# Substitutions in a minibinder against a four-helix bundle copper-binding protein

The target was a four-helix bundle copper-binding protein from Bacillales, possibly one domain of a longer chain. Its binding site was an almost entirely helical surface, rich in glutamate and aspartate.

Target sequence: MNGHLEEVYEALEDCLRACNQCYEACLNEEDPAHMRDCIRSDRECADMCEMAMKAVLTNSPNMKEILRLCGEISRSCGEECESHKHDHCQACAESCRTCSELCLAYAN

Starting minibinder, 79 residues: FFEQVKRFSPEQKEAFLRLLDTLEALERRGEMVAENYHEFSEEAKDYLAIFFRIGREIRRQGGFLTREEFIREFRRALQ

Computed backbone of the complex, before any changes:
Amino acid sequence: MNGHLEEVYEALEDCLRACNQCYEACLNEEDPAHMRDCIRSDRECADMCEMAMKAVLTNSPNMKEILRLCGEISRSCGEECESHKHDHCQACAESCRTCSELCLAYAN
Amino acid sequence: FFEQVKRFSPEQKEAFLRLLDTLEALERRGEMVAENYHEFSEEAKDYLAIFFRIGREIRRQGGFLTREEFIREFRRALQ
């Protein structure tokens, strides 16, 4: 795996971790209903990051298309998380932003 | 977190500071690294990788800094 793709993989792993952690933290909030959009975004982004990690490790012929979609989904998740002031949301937003930046740089 | 960058040569520190200037400019313009990635030299891409890796380490340990705060802390470590 070349150095650029290795950085993409590490960013995907970080984003998967952050989104799953944020998902759980949002469910434990005093008012989880207020966090519904963040919860939904975290679940989708985490699942997409996991699929993208598998695509990278298996050298999928569809790798760039998968990474492009992952970049878009992680960007949207990052924007949703950034709108919430909780520390776990802000940390997740930065992980998602970094993931989006690296995925799109590789795929475009 | 910043120990490896503190040991950089003066030339490496100056090159990294130029990368940080670029990242701050992108932030001011609301642009993503992805939109400008092809314009980075290979050396700048290596430094960018270090920048992102340190950010991930901080988050993994339960810390958090905004992109702006992180760039500021990075500058301080390089000096």

All structures and binding outcomes here were predicted by computer, and none was measured. Each design made one substitution in the running best, initially the starting binder, and was compared with it.

## R59N

Binder R59, in helix 4, formed a salt bridge with target D14, hydrogen-bonded to S95 and lay against E94, near the like-charged R17. Asparagine was predicted to impair binding. It kept the S95 bond and added one to the target's A91 backbone, but these apparently could not replace the D14 charge pair.

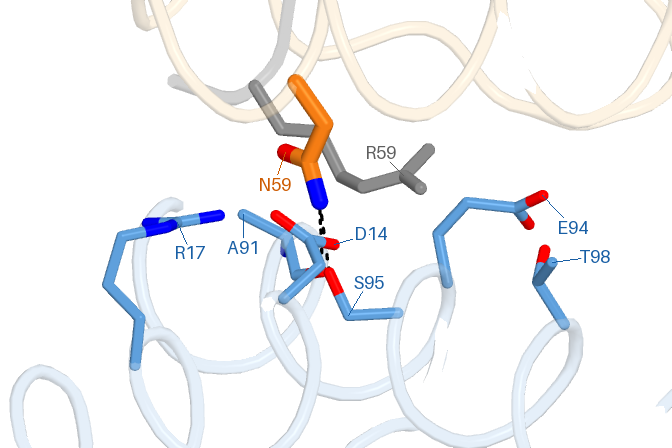
R59N, with the old side chain gray, the new one orange, and target D14, R17, A91, E94 and S95 blue. In every panel, a dashed line is a polar contact in that particular model; the text follows the consensus of the predictions, so the two can differ.

## F64D

The binder's loop residue F64 rested on target Q90 and A91. With aspartate there, the design was less likely to bind, by the model. The new carboxylate sat against target D87, probably trading useful packing for repulsion.

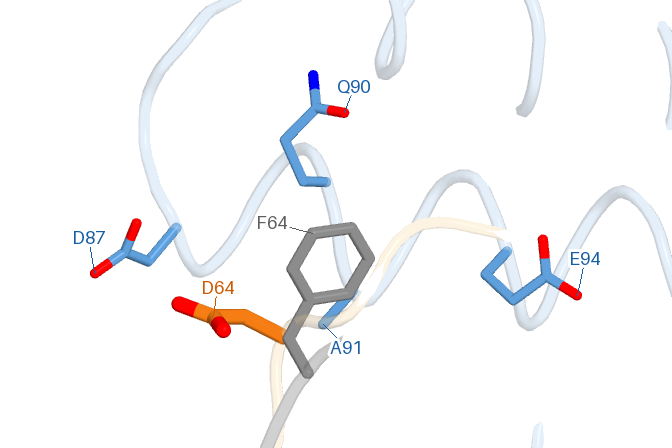
F64D beside target D87, Q90, A91 and E94.

## F52R

In binder helix 4, F52 covered target T98 and L102. Arginine was predicted to impair binding severely. It still touched both and formed salt bridges with target E7 and E101, while binder Y37 lost its contacts. The likely lesson is that new charge pairs need not repay placing a charge on a nonpolar patch and unsettling a neighbor.

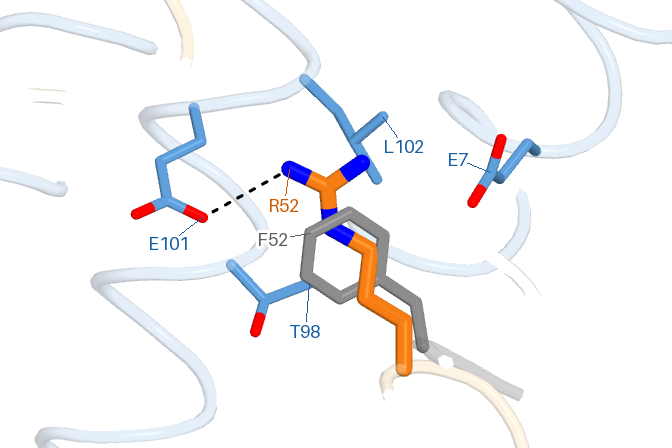
F52R with target E7, T98, E101 and L102.

## R53I

Binder R53 paired with target E7 and E10. Substituting isoleucine made binding less likely, by the model. The short hydrophobic side chain only grazed E7, and losing both salt bridges was the probable cost.

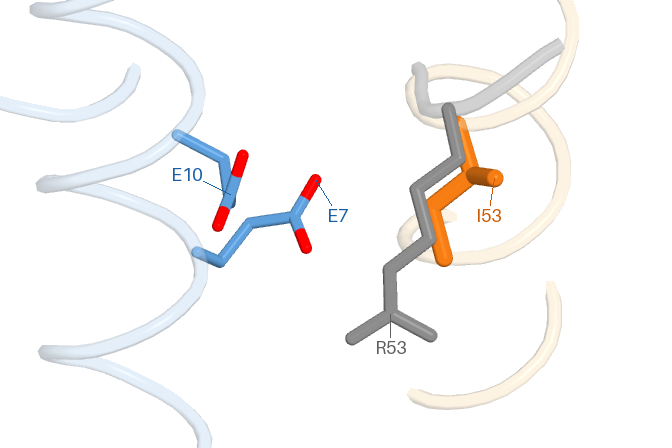
R53I near target E7 and E10.

## R53K

The next design replaced that same arginine, the partner of target E7 and E10, with lysine. Predicted binding was essentially unchanged, and arginine stayed. Lysine bridged only to E10, and binder R56 also lost its E7 bridge. Taken with isoleucine, this suggested that positive charge mattered more here than the exact network.

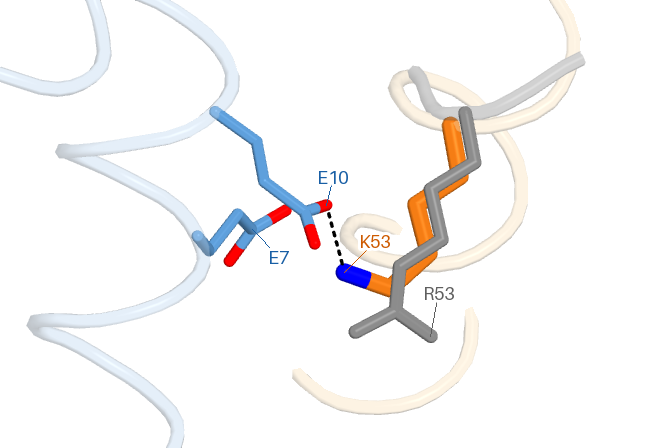
R53K near target E7 and E10.

## R67D

From helix 5, binder R67 bridged to target E94 and E101, close to the positive R97. Aspartate left the design far less likely to bind, by the model. No reliable arrangement of the complex emerged, so new contacts could not be read, though repulsion from the two glutamates was a plausible cause.

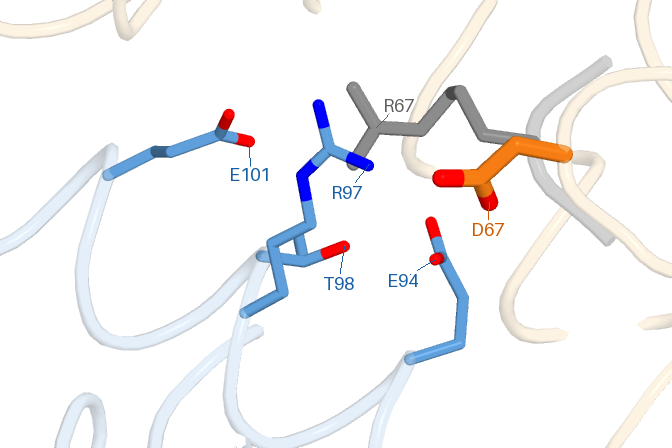
R67D laid onto the earlier design's pose, with target E94, R97, T98 and E101.

## R67M

Methionine was also tried in place of binder R67, the partner of target E94 and E101. This was predicted to impair binding. It still lay against target R97 but made neither salt bridge. Removing the positive charge thus seemed costly, and reversing it costlier.

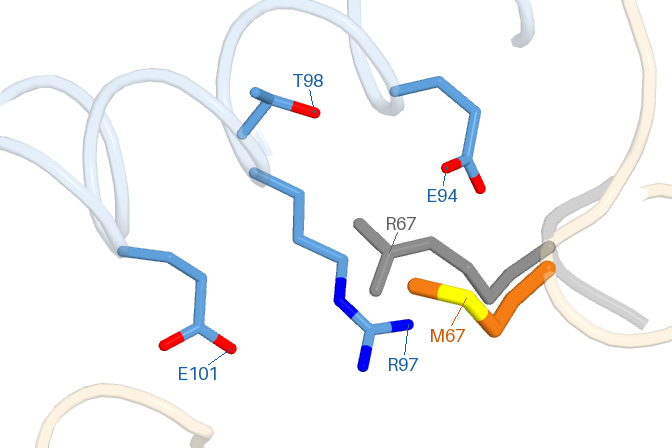
R67M among target E94, R97, T98 and E101.

## A49R

Binder A49, in helix 4, touched target E7. Arginine left the design about as likely to bind, by the model, and was not kept. It lay against target H4 and E7 without forming a salt bridge, which may explain why the extra charge brought no benefit.

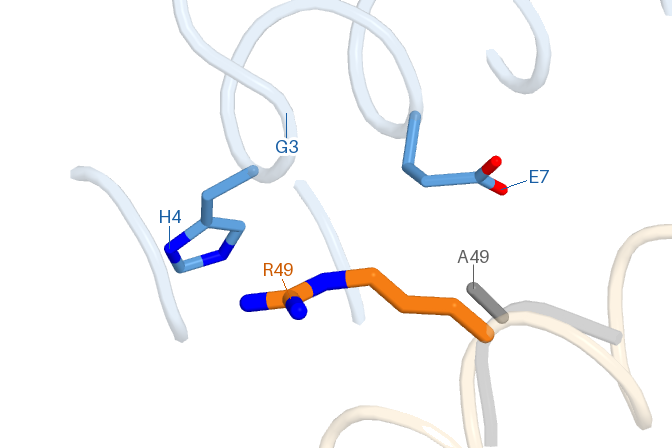
A49R beside target G3, H4 and E7.

## R56Y

Binder R56 formed salt bridges with target E7 and E10 and leaned on D14. A large impairment of binding was predicted for tyrosine. It retained the D14 contact and hydrogen-bonded to target E13, but both bridges disappeared, as did the one from binder R53 to E7. This acidic cluster apparently needed a cation.

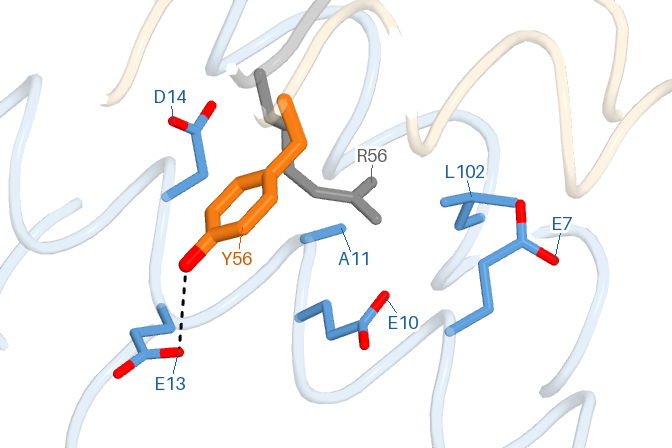
R56Y with target E7, E10, E13 and D14.

## N36V

Binder N36, in helix 3, had no lasting contact with the target. Valine was predicted to improve binding, and this design became the running best. V36 made no steady contact either, so the contacts did not explain the gain. An effect on the binder's own fold was one possibility.

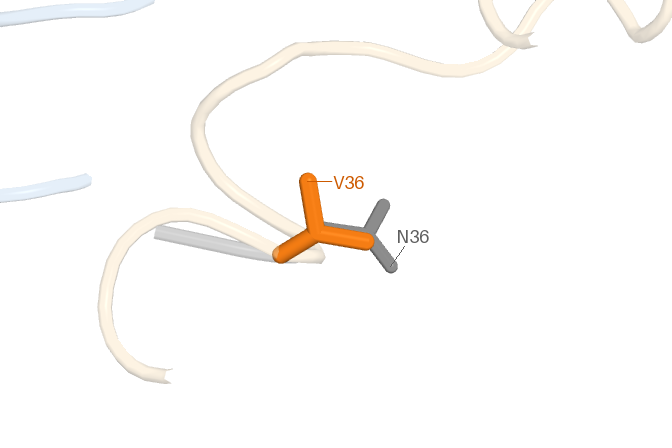
N36V, with no target residue close enough to draw.

## A34R

In the new running best, binder A34 of helix 3 sat against target E101, L104 and A105. By the model, arginine made binding far less likely. It touched E101 without a salt bridge, lost A105 and approached target R75. Repulsion and excess length may both have contributed.

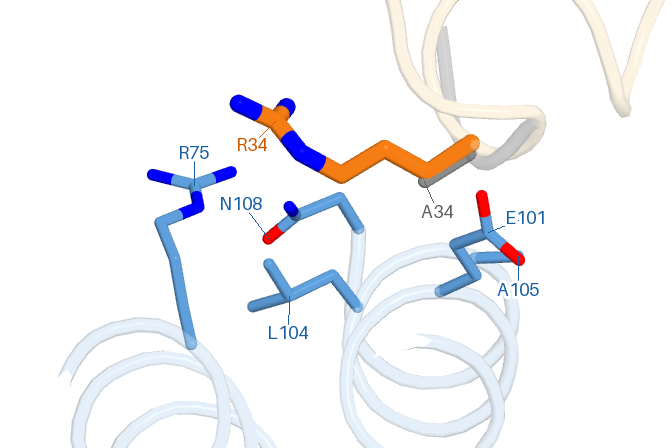
A34R with target R75, E101, L104 and A105.

## Y37Q

Binder Y37 lay across target H4 and A105. Glutamine was predicted to impair binding greatly. It merely brushed A105, while binder A49 lost its contact and R53 its salt bridge with target E7. The ring probably filled space that helped seat the surrounding interface.

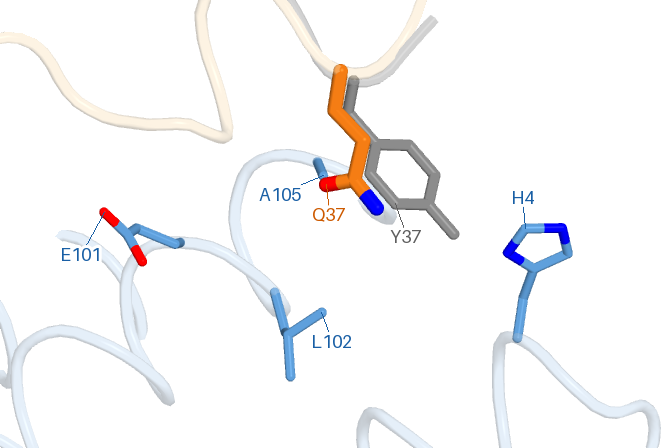
Y37Q near target H4, E101, L102 and A105.

## R60E

Binder R60, in helix 4, made only glancing contact with target R17. The glutamate design was much less likely to bind, by the model, and could not be placed reliably on the target. That one contact did not explain this, since R17 should attract glutamate. Reversing a charge opposite a broadly acidic surface may have mattered more.

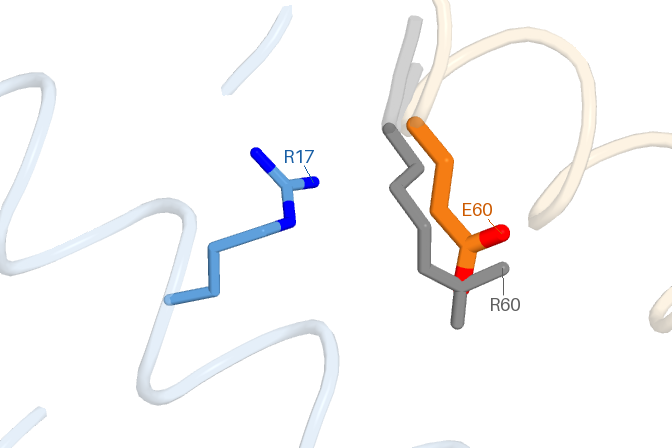
R60E laid onto the earlier design's pose, with target R17.

## F64L

In the running best, binder F64 touched target A91. Leucine had no appreciable effect on predicted binding, so phenylalanine remained. L64 contacted target D87, Q90 and A91. Alongside the aspartate result, this suggested that the loop needed a hydrophobic side chain, though not necessarily a ring.

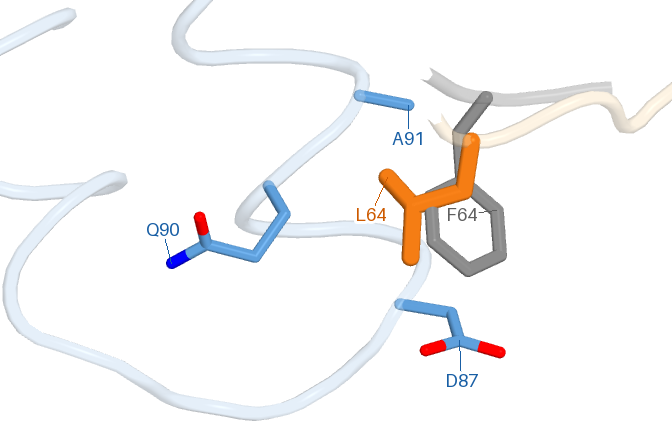
F64L beside target D87, Q90 and A91.

## F40L

The binder's loop residue F40 made no persistent target contact. With leucine, the design was more likely to bind, by the model, and F40L joined N36V in the running best. L40 also lacked steady contacts, leaving the gain unexplained, although the loop might have settled differently.

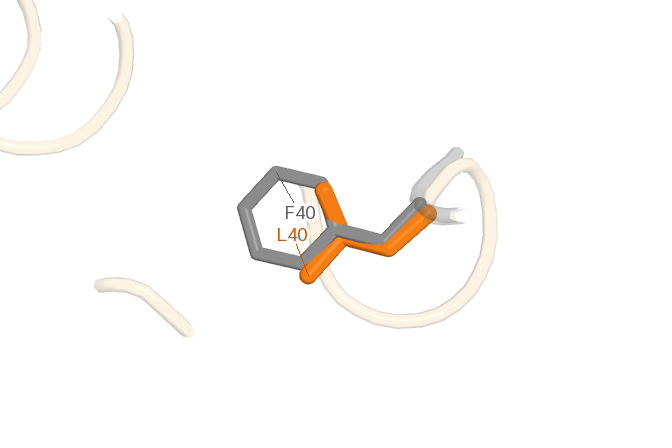
F40L, with no target residue near enough to show.

## A34N

Binder A34 now touched target L104 and A105. Asparagine was predicted to improve binding and was carried forward. It kept both contacts and also reached target E101. A modest neutral side chain plausibly filled this space without arginine's length or its repulsion from target R75.

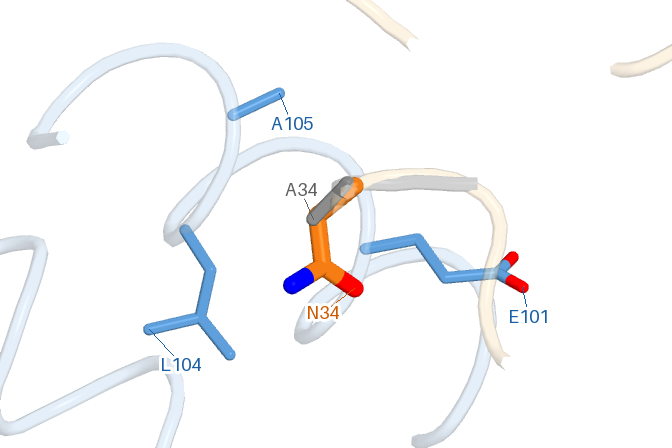
A34N with target E101, L104 and A105.

## The final design: A34N, N36V and F40L

Best overall sequence: FFEQVKRFSPEQKEAFLRLLDTLEALERRGEMVNEVYHELSEEAKDYLAIFFRIGREIRRQGGFLTREEFIREFRRALQ

By the model, this design was far more likely to bind than the start, and its interface was predicted with confidence. Of the three substituted residues, only N34 steadily touched the target. Nearby, binder V33 made a backbone hydrogen bond to target E101, and binder H38 bonded to the backbone of target A105 and N108. Those bonds could not be credited to any single substitution.

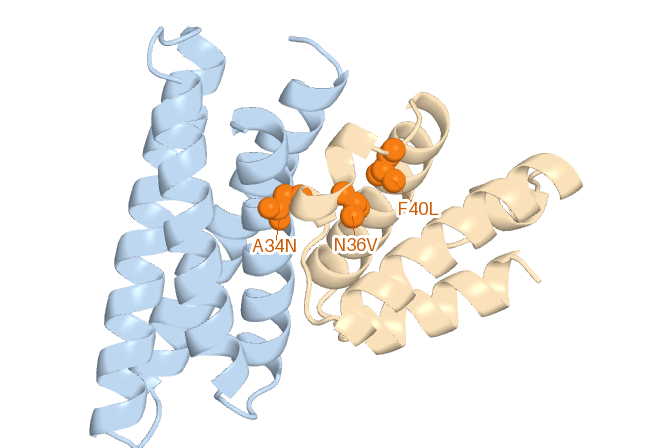
The final complex, target pale blue and binder pale orange, with side chains that differ from the start as orange spheres.

## What this target wants from a binder

The predictions favored positive side chains facing the target's acids: arginine at binder positions 56, 59 and 67, and arginine or lysine at 53. They also favored keeping binder R60, despite its minimal contact.

For packing, they favored binder F52 over target T98 and L102, binder Y37 across target H4 and A105, and phenylalanine or leucine at binder position 64. Asparagine was preferred at binder position 34, with valine at 36 and leucine at 40 apparently helping indirectly.

The predictions argued against acids at binder positions 60, 64 and 67, arginine at 34 or 52, glutamine at 37, and neutral replacements for the salt-bridging arginines. Even on this acidic surface, none of the added arginines improved predicted binding.